# Refining a nanobody against plastin-3

The nanobody studied here covers a patch of the calponin-homology domain of human plastin-3, where a proline-containing loop lies near a helix that displays an aspartate and a lysine side by side.

Target sequence: LSPEELLLRWANFHLENSGWQKINNFSADIKDSKAYFHLLNQIAPKGQKEGEPRIDINMSGFNETDDLKRAESMLQQADKLGCRQFVTPADVVSGNPKLNLAFVANLFNKYP

Starting nanobody: EVQLVESGGGLVQPGGSLTLSCAASGFTVSGYGMAWYRQAPGKKRELVAGIYTGGTIDYMDSVKGRFTISRDNAKNSVYLQMNSLRAEDTAVYYCAAFGIGGSPYDYWGQGTLVTVSS

Folding the sequences together gives this model.
């Protein structure tokens, strides 16, 4: 199982639990940032265990009509998880496969 | 040794102001997400304000416009300026740091009590 295939299975586990549609790649299928909002919301600590903070993902940017502004809003939410690395809003919107894969790999490493 | 020490809590009248300080040691505050949480009696601990490494600043809705989080890298400290205080702001306020040692909830201070009462 390649690293990308493992990450797709992990991301899709969370996306399905959120009620969002599955993705087939970390390029074309993430350009609108919508899958990323759901993924961040699923992995964020919920404050249910002793010592665990509650980190709320603000989903209001999901409805932003400008793709770059939506990606910026998503990355501000990722920053709250310590995960704003590897991609700019333009990298998300262009679907840069290596940079988006690195972004997702970092999410997995911090919130497996 | 990582340590977070809160100070500046106290008794204040409604409409008053307080500045909370969080002095950090054992790590550099600019390299990590830093936040203030509060816990009122009988309630869950809730985020008040956060300041993150990528430049994001976040506030809970009820404190927007009244509270300001800031970071002073030279003093290795984080502050919460609280203005226009209300009775519902009464709580123990905790400083927290995220991502030290790879965990999003590694360290908490002991807390400082803020009481807003006439």
């Amino acid at each position: 199982l390649s690293p990308e295939e493992l990450l797709l299975r992990w991301a899709n586990f969370h996306l399905e639990n959120s009620g969002w549609q599955k993705i087939n790649n970390f390029s074309a299928d993430i350009k609108d940032s919508k899958a990323y909002f759901h993924l961040l919301n699923q992995i964020a600590p919920k404050g249910q265990k002793e010592g665990e903070p509650r980190i709320d993902i603000n989903m209001s940017g999901f409805n932003e009509t400008d793709d770059l502004k939506r990606a910026e809003s998503m990355l501000q939410q990722a920053d709250k998880l310590g995960c704003r690395q590897f991609v700019t809003p333009a990298d998300v919107v262009s679907g840069n496969p290596k940079l988006n894969l690195a972004f997702v790999a970092n999410l997995f490493n911090k919130y497996p | 040794e990582v340590q977070l020490v809160e100070s500046g809590g106290g008794l204040v009248q409604p409409g008053g102001s307080l500045t909370l300080s969080c002095a950090a040691s054992g790590f550099t505050v600019s390299g990590y997400g830093m936040a203030w949480y509060r816990q009122a009696p009988g309630k869950k601990r809730e985020l008040v304000a956060g300041i993150y490494t990528g430049g994001t600043i976040d506030y809970m809705d009820s404190v927007k416009g009244r509270f300001t989080i800031s970071r002073d890298n030279a003093k290795n400290s984080v502050y919460l300026q609280m203005n226009s205080l209300r009775a519902e702001d009464t709580a123990v306020y905790y400083c927290a740091a995220f991502g030290i040692g790879g965990s999003p909830y590694d360290y908490w201070g002991q807390g400082t009590l803020v009481t807003v009462s006439s």

All structures and outcomes here are computed predictions, untested by experiment. Residues are numbered sequentially along each chain, without an antibody numbering scheme.

At the start, the binder's CDR2 loop meets the target helix at Q76, D79 and K80. Its CDR3 loop and framework residues Y37 and W108 gather around target P53. Each trial makes a replacement in the binder and is compared with the incumbent, the best design so far.

## Trial 1: G54N

G54, in CDR2, hydrogen-bonds through its backbone to target D79. With G54N, the nanobody is likely a far poorer binder, and the starting design remains the incumbent. The variant has no reliable placement on the target. Glycine allows tight turns and close approaches, and this position may need either.

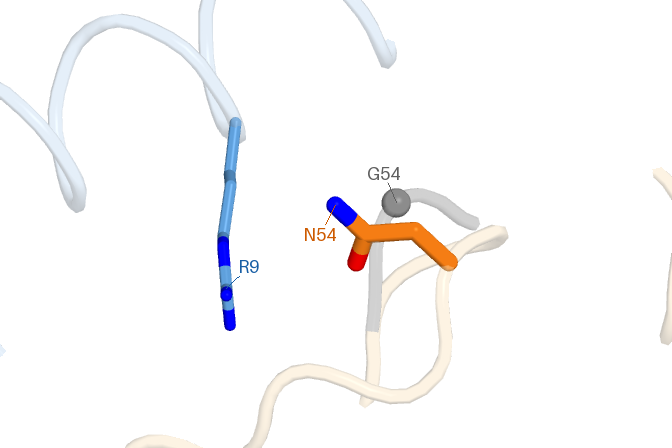
G54N near target R9, with the old binder laid onto the new pose, the old residue in gray, the new side chain in orange and target residues in blue. Dashes in these pictures mark polar contacts in a single prediction; the text counts only contacts that most of the models share.

## Trial 2: Y105S

Y105, in CDR3, rests against target E52 and P53. The Y105S variant is predicted to gain affinity and becomes the incumbent. Serine only grazes target G51 and E52, and binder Y37 stops packing against P53. Since less contact accompanies a better result, the tyrosine may have been crowding this loop.

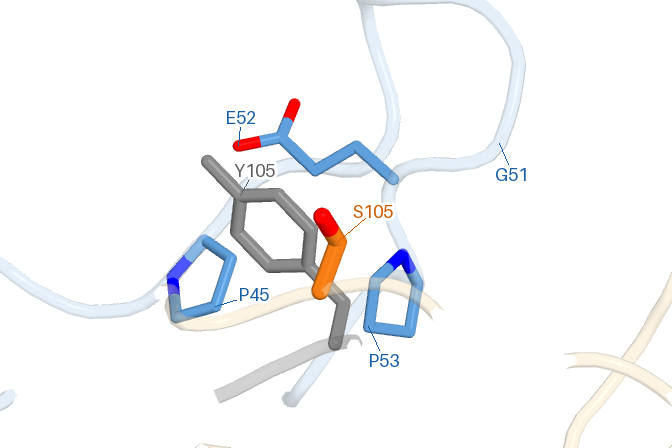
Y105S with target P45, G51, E52 and P53.

## Trial 3: Y52H

The ring of Y52, in CDR2, lies against target D79 and K80. Introducing Y52H sharply decreases predicted affinity, so tyrosine stays. No dependable binding arrangement emerges. The smaller, more polar histidine probably cannot reproduce the broad surface that tyrosine offers the helix.

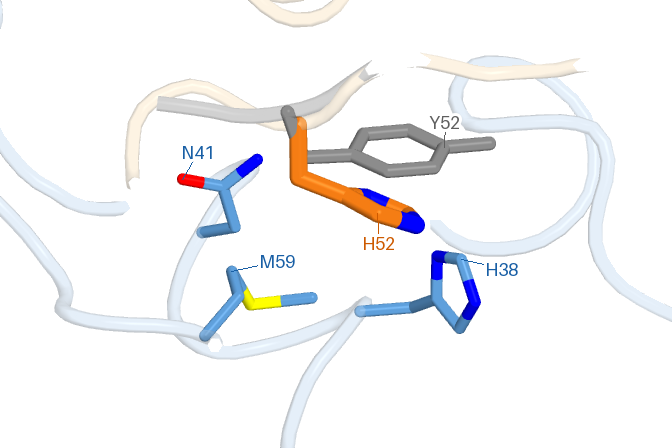
Y52H with target H38, N41 and M59, the old binder overlaid on the new pose.

## Trial 4: G55R

The binder is changed by G55R, at a CDR2 glycine whose backbone hydrogen-bonds to target D79. Severe impairment of binding is predicted, and the replacement is dropped. The binder's position becomes uncertain, which suggests that a long side chain disturbs the turn around D79, even when its charge is complementary.

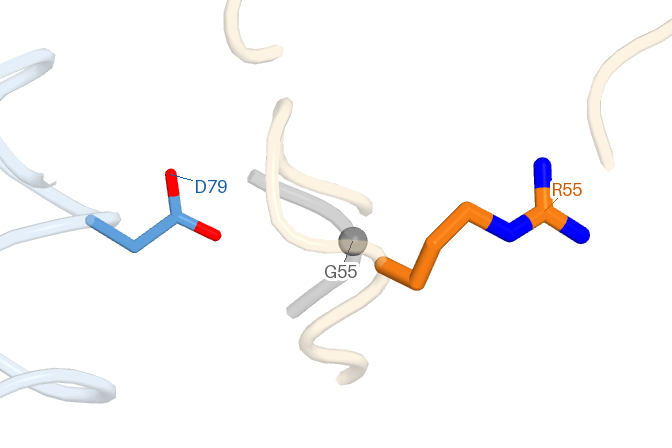
G55R with target D79.

## Trial 5: G55N

G55N puts asparagine in place of the same glycine, the one bonded to target D79. The result is probably a poorer binder, though this prediction is tentative, and the incumbent stands. N55 keeps the backbone hydrogen bond, so the contacts reveal no cause. Strain in a turn suited to glycine is one possibility.

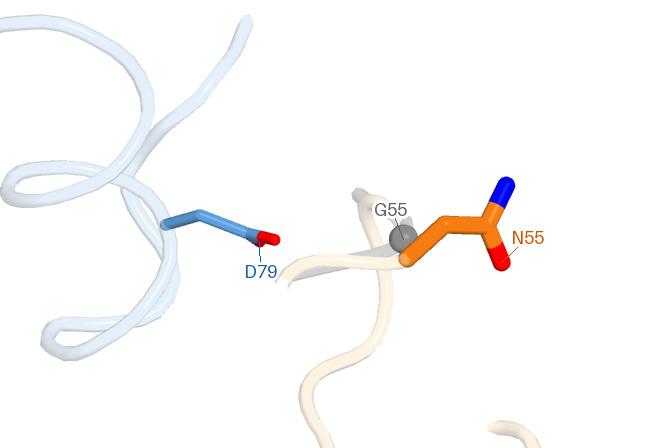
G55N with target D79.

## Trial 6: I57L

I57 sits in CDR2 without lasting contact with the target. The I57L variant is expected to keep about the incumbent's affinity and is not adopted. Leucine also stays clear of the target. Binder T56 gains a hydrogen bond to the backbone of target Q76, and binder D58 packs against target K80, with no evident benefit.

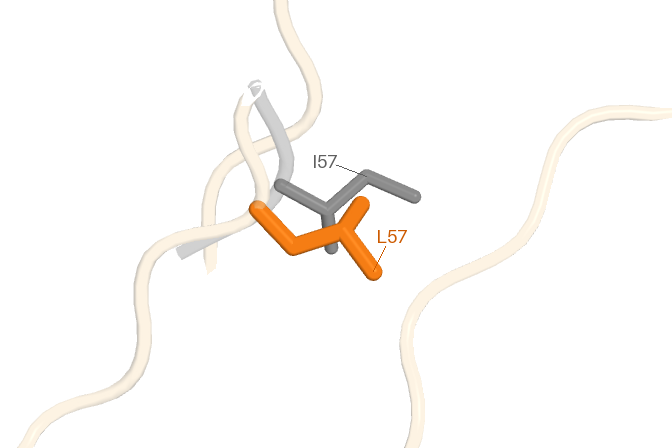
I57L, with no target residue near enough to draw.

## Trial 7: S105T

S105, in CDR3, brushes target G51 and E52. Introducing S105T leaves predicted affinity essentially unchanged, and serine is retained. Threonine makes no persistent contact, consistent with small size mattering more here than any particular interaction.

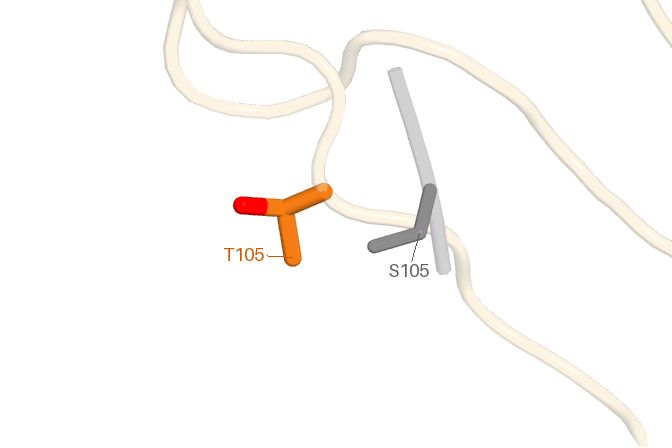
S105T, the old binder overlaid on the new pose, with no target residue in range.

## Trial 8: D106L

The replacement D106L removes a CDR3 aspartate that lightly touches target G51. What follows is a large loss of predicted binding, so the incumbent holds.

Leucine packs against target P53, while binder W108 loses both its packing there and its hydrogen bond to the target G51 backbone. Binder Y37 also loses its bond to the target R54 backbone. New contacts from binder T56, D58 and F98 to target Q76, K80 and L81, respectively, do not compensate. Leucine may be displacing the framework from the loop.

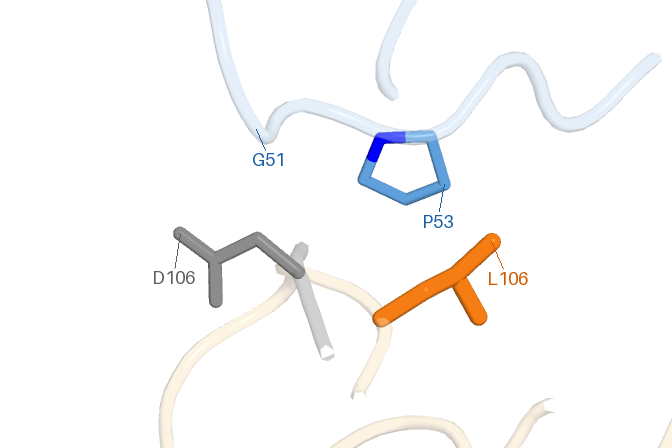
D106L with target G51 and P53.

## Trial 9: P104D

In the incumbent, P104 of CDR3 just reaches target P53. With P104D, the binder is likely on par with the incumbent, which stays. Aspartate finds no regular partner. Elsewhere, binder R45 forms a salt bridge with target E50, and binder Y37 and D58 pack against target P53 and K80, respectively. Added contacts evidently need not improve a design.

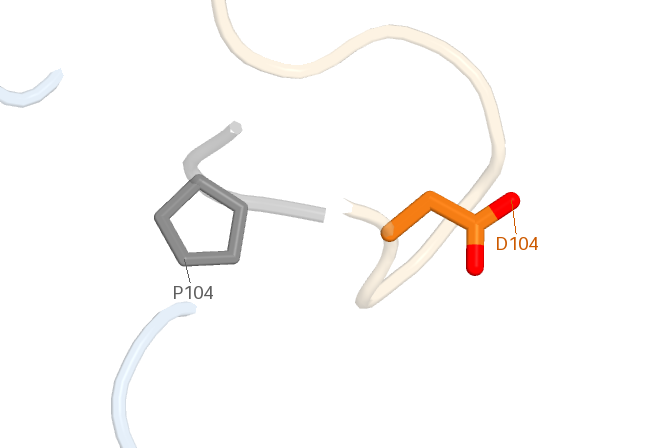
P104D, the old binder overlaid on the new pose, with no target residue close enough to show.

## Trial 10: P104T

P104T replaces the same proline at the edge of target P53. This variant is predicted to lose affinity and is set aside. Threonine grazes target K110, binder I100 packs against that lysine, binder Y37 returns to P53, and binder D106 hydrogen-bonds to the target E52 backbone. These gains leave the decline unexplained.

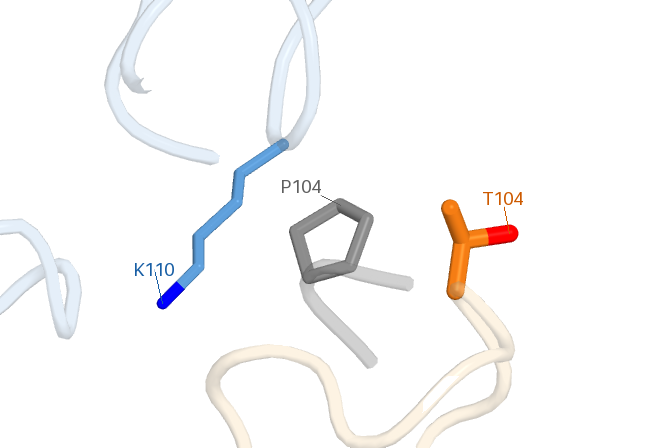
P104T with target K110, the old binder overlaid on the new pose.

## Trial 11: T56R

T56, in CDR2, sits against target Q76 and D79, and hydrogen-bonds to D79 through both backbone and side chain. Introducing T56R greatly decreases computed affinity, so threonine remains. The complex no longer takes a well-defined form. Arginine lacks the hydroxyl and is probably too long for so close a fit.

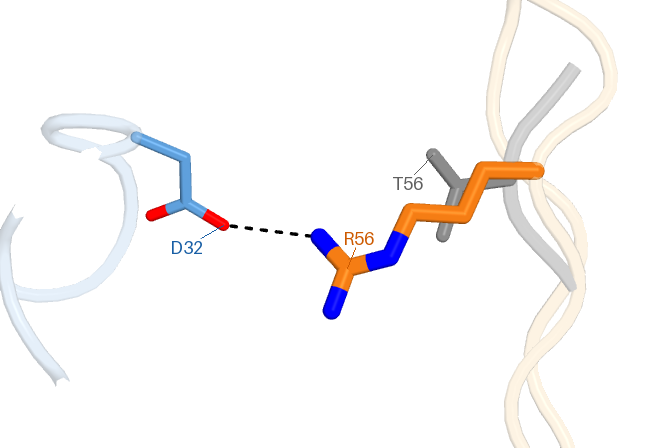
T56R with target D32, the old binder overlaid on the new pose.

## Trial 12: Y52K

Y52K exchanges the CDR2 ring covering target D79 and K80 for a flexible, positive chain. Modelled binding is heavily impaired, and the incumbent is kept. The variant cannot be placed with confidence. Together with the histidine result, this points to a need for tyrosine's large, flat face.

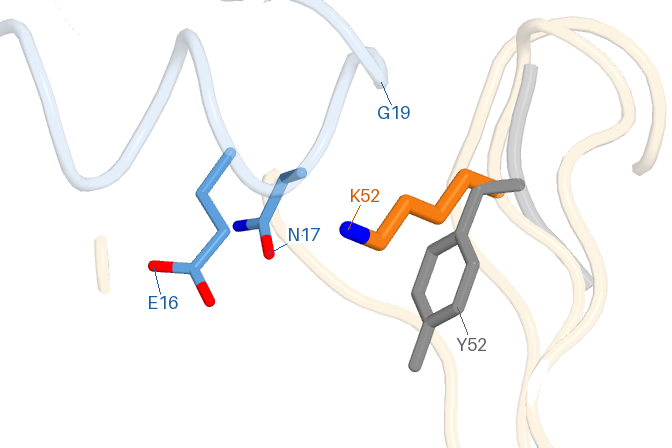
Y52K with target E16, N17 and G19, the old binder overlaid on the new pose.

## Trial 13: I100G

I100, in CDR3, has no consistent contact with the target. I100G yields a better binder by prediction and is carried forward with Y105S. Glycine makes only glancing contact with target K110. The benefit may come from shedding an unused hydrophobic side chain or from letting CDR3 bend more freely.

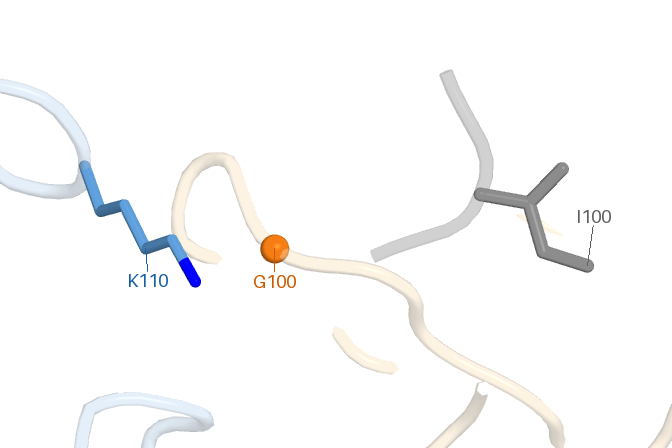
I100G with target K110, the old binder overlaid on the new pose.

## Trial 14: D58G

D58, in CDR2, forms a salt bridge with target K80. The D58G variant is expected to lose much of its affinity and is rejected. No trustworthy pose remains. The charge pair probably helps orient CDR2 on the helix, and glycine may also loosen the binder's backbone.

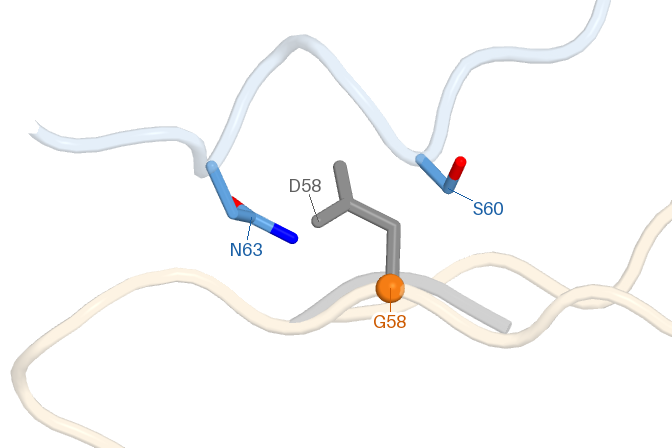
D58G with target S60 and N63, the old binder overlaid on the new pose.

## Trial 15: G99R

G99, in CDR3, lacks a stable partner on the target. Introducing G99R increases predicted affinity, giving a new incumbent. R99 hydrogen-bonds to target K110 through its own backbone, so arginine may help by shaping the loop more than by supplying charge.

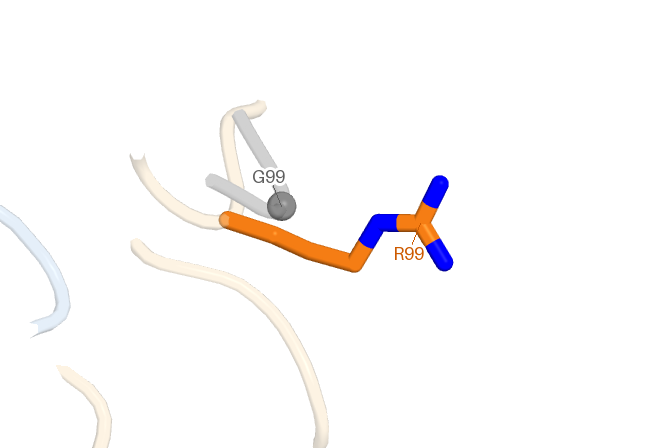
G99R, with no target residue near enough to draw.

## Trial 16: S105Y

S105Y restores the original CDR3 tyrosine where serine now skims target G51. The predicted effect on binding is impairment, and serine stays.

Tyrosine packs against target P53 and I55, and binder F98 against target L81 and Y111. However, the hydrogen bond from the binder's G101 backbone to target Y111 disappears, as does that from binder W108 to the target G51 backbone. Bulk at 105 again seems to interfere with how its neighbours settle.

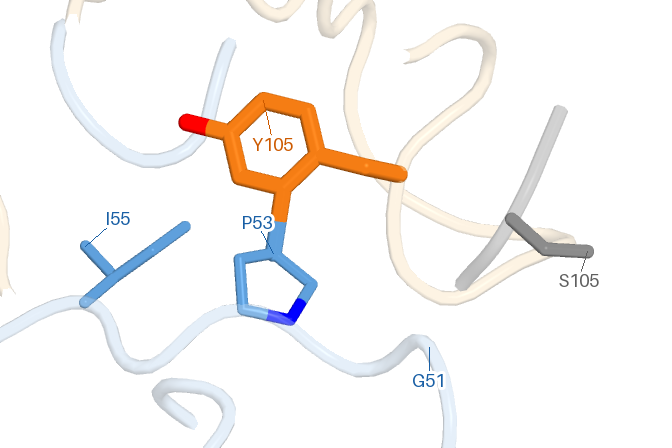
S105Y with target G51, P53 and I55, the old binder overlaid on the new pose.

## Trial 17: D106A

In the present incumbent, D106 of CDR3 makes no sustained target contact. With D106A, the nanobody is likely a better binder, and the replacement is kept.

Alanine rests on target P53, and binder G101 trades its bond to target Y111 for a backbone-to-backbone hydrogen bond with target K110. Unlike leucine, alanine appears small enough to share P53 with binder W108, although the two were tried in different incumbents.

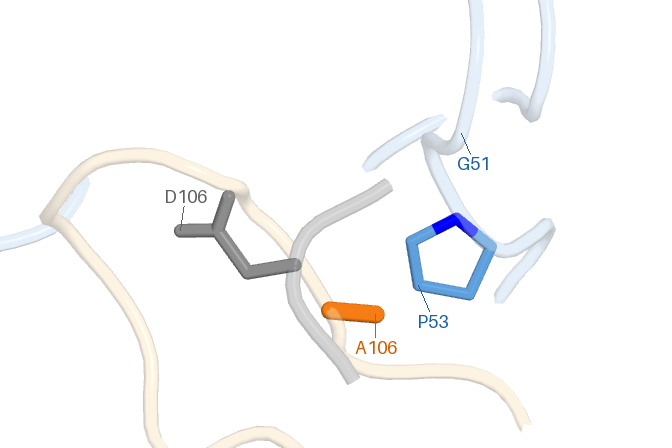
D106A with target G51 and P53, the old binder overlaid on the new pose.

## Trial 18: T53Q

Binder T53, in CDR2, has only marginal contact with target D79. The T53Q variant is predicted to keep roughly the same affinity, leaving the incumbent in place. Glutamine brushes target D79 and G82, apparently too lightly to matter.

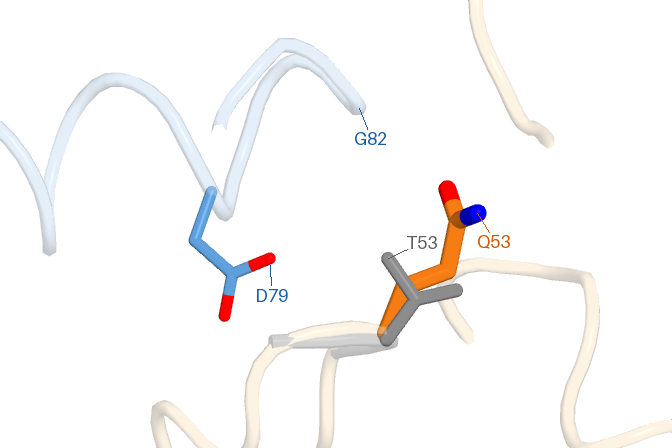
T53Q with target D79 and G82.

## Trial 19: G54N

G54N is now made alongside the altered CDR3, with the G54 backbone still bonded to target D79. A steep fall in predicted binding follows, and glycine is retained. The pose is again unreliable, suggesting that the gains in CDR3 cannot make up for a disturbed CDR2 turn.

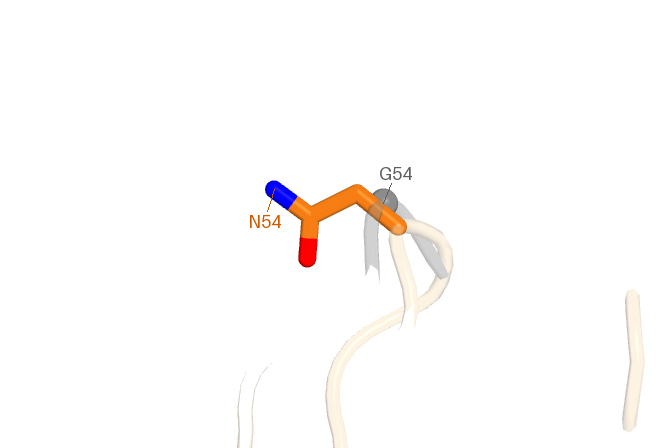
G54N, the old binder overlaid on the new pose, with no target residue in range.

## The resulting design

The best design carries G99R + I100G + Y105S + D106A, all in CDR3. It is predicted to bind far better than the starting nanobody, and its interface is modelled with confidence.

Final sequence: EVQLVESGGGLVQPGGSLTLSCAASGFTVSGYGMAWYRQAPGKKRELVAGIYTGGTIDYMDSVKGRFTISRDNAKNSVYLQMNSLRAEDTAVYYCAAFRGGGSPSAYWGQGTLVTVSS

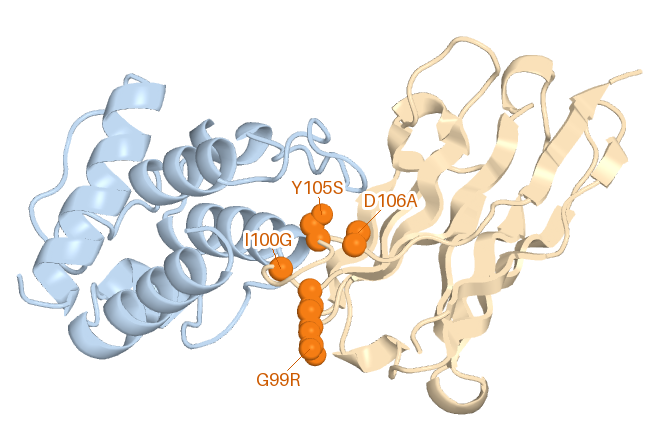
The final complex, with the target in pale blue, the binder in pale orange and the side chains that differ from the start as orange spheres.

## What this target wants from a binder

At the target's D79 and K80, the predictions favor the original CDR2: a broad aromatic ring at Y52, glycines at 54 and 55 presenting their backbones to D79, a compact hydroxyl-bearing T56, and an acidic D58 opposite K80. Binder positions 53 and 57 tolerate the replacements tried, without gain.

At the target's P53 loop, they favor small side chains that leave room for the framework, with serine or threonine at binder position 105 and alanine at 106. Binder W108 packs against P53 and hydrogen-bonds to the target G51 backbone, while binder Y37 bonds to the target R54 backbone. Binder F98 supplies hydrophobic packing against target I55 and L81. Near target K110, they favor arginine at 99 and glycine at 100, in a loop that engages the target through the backbone of G101.

The predictions argue against placing long, positive side chains at binder positions 52, 55 or 56 merely because D79 is acidic, against removing the salt bridge to K80, and against bulk at 105 or 106, where new packing comes at the expense of framework hydrogen bonds.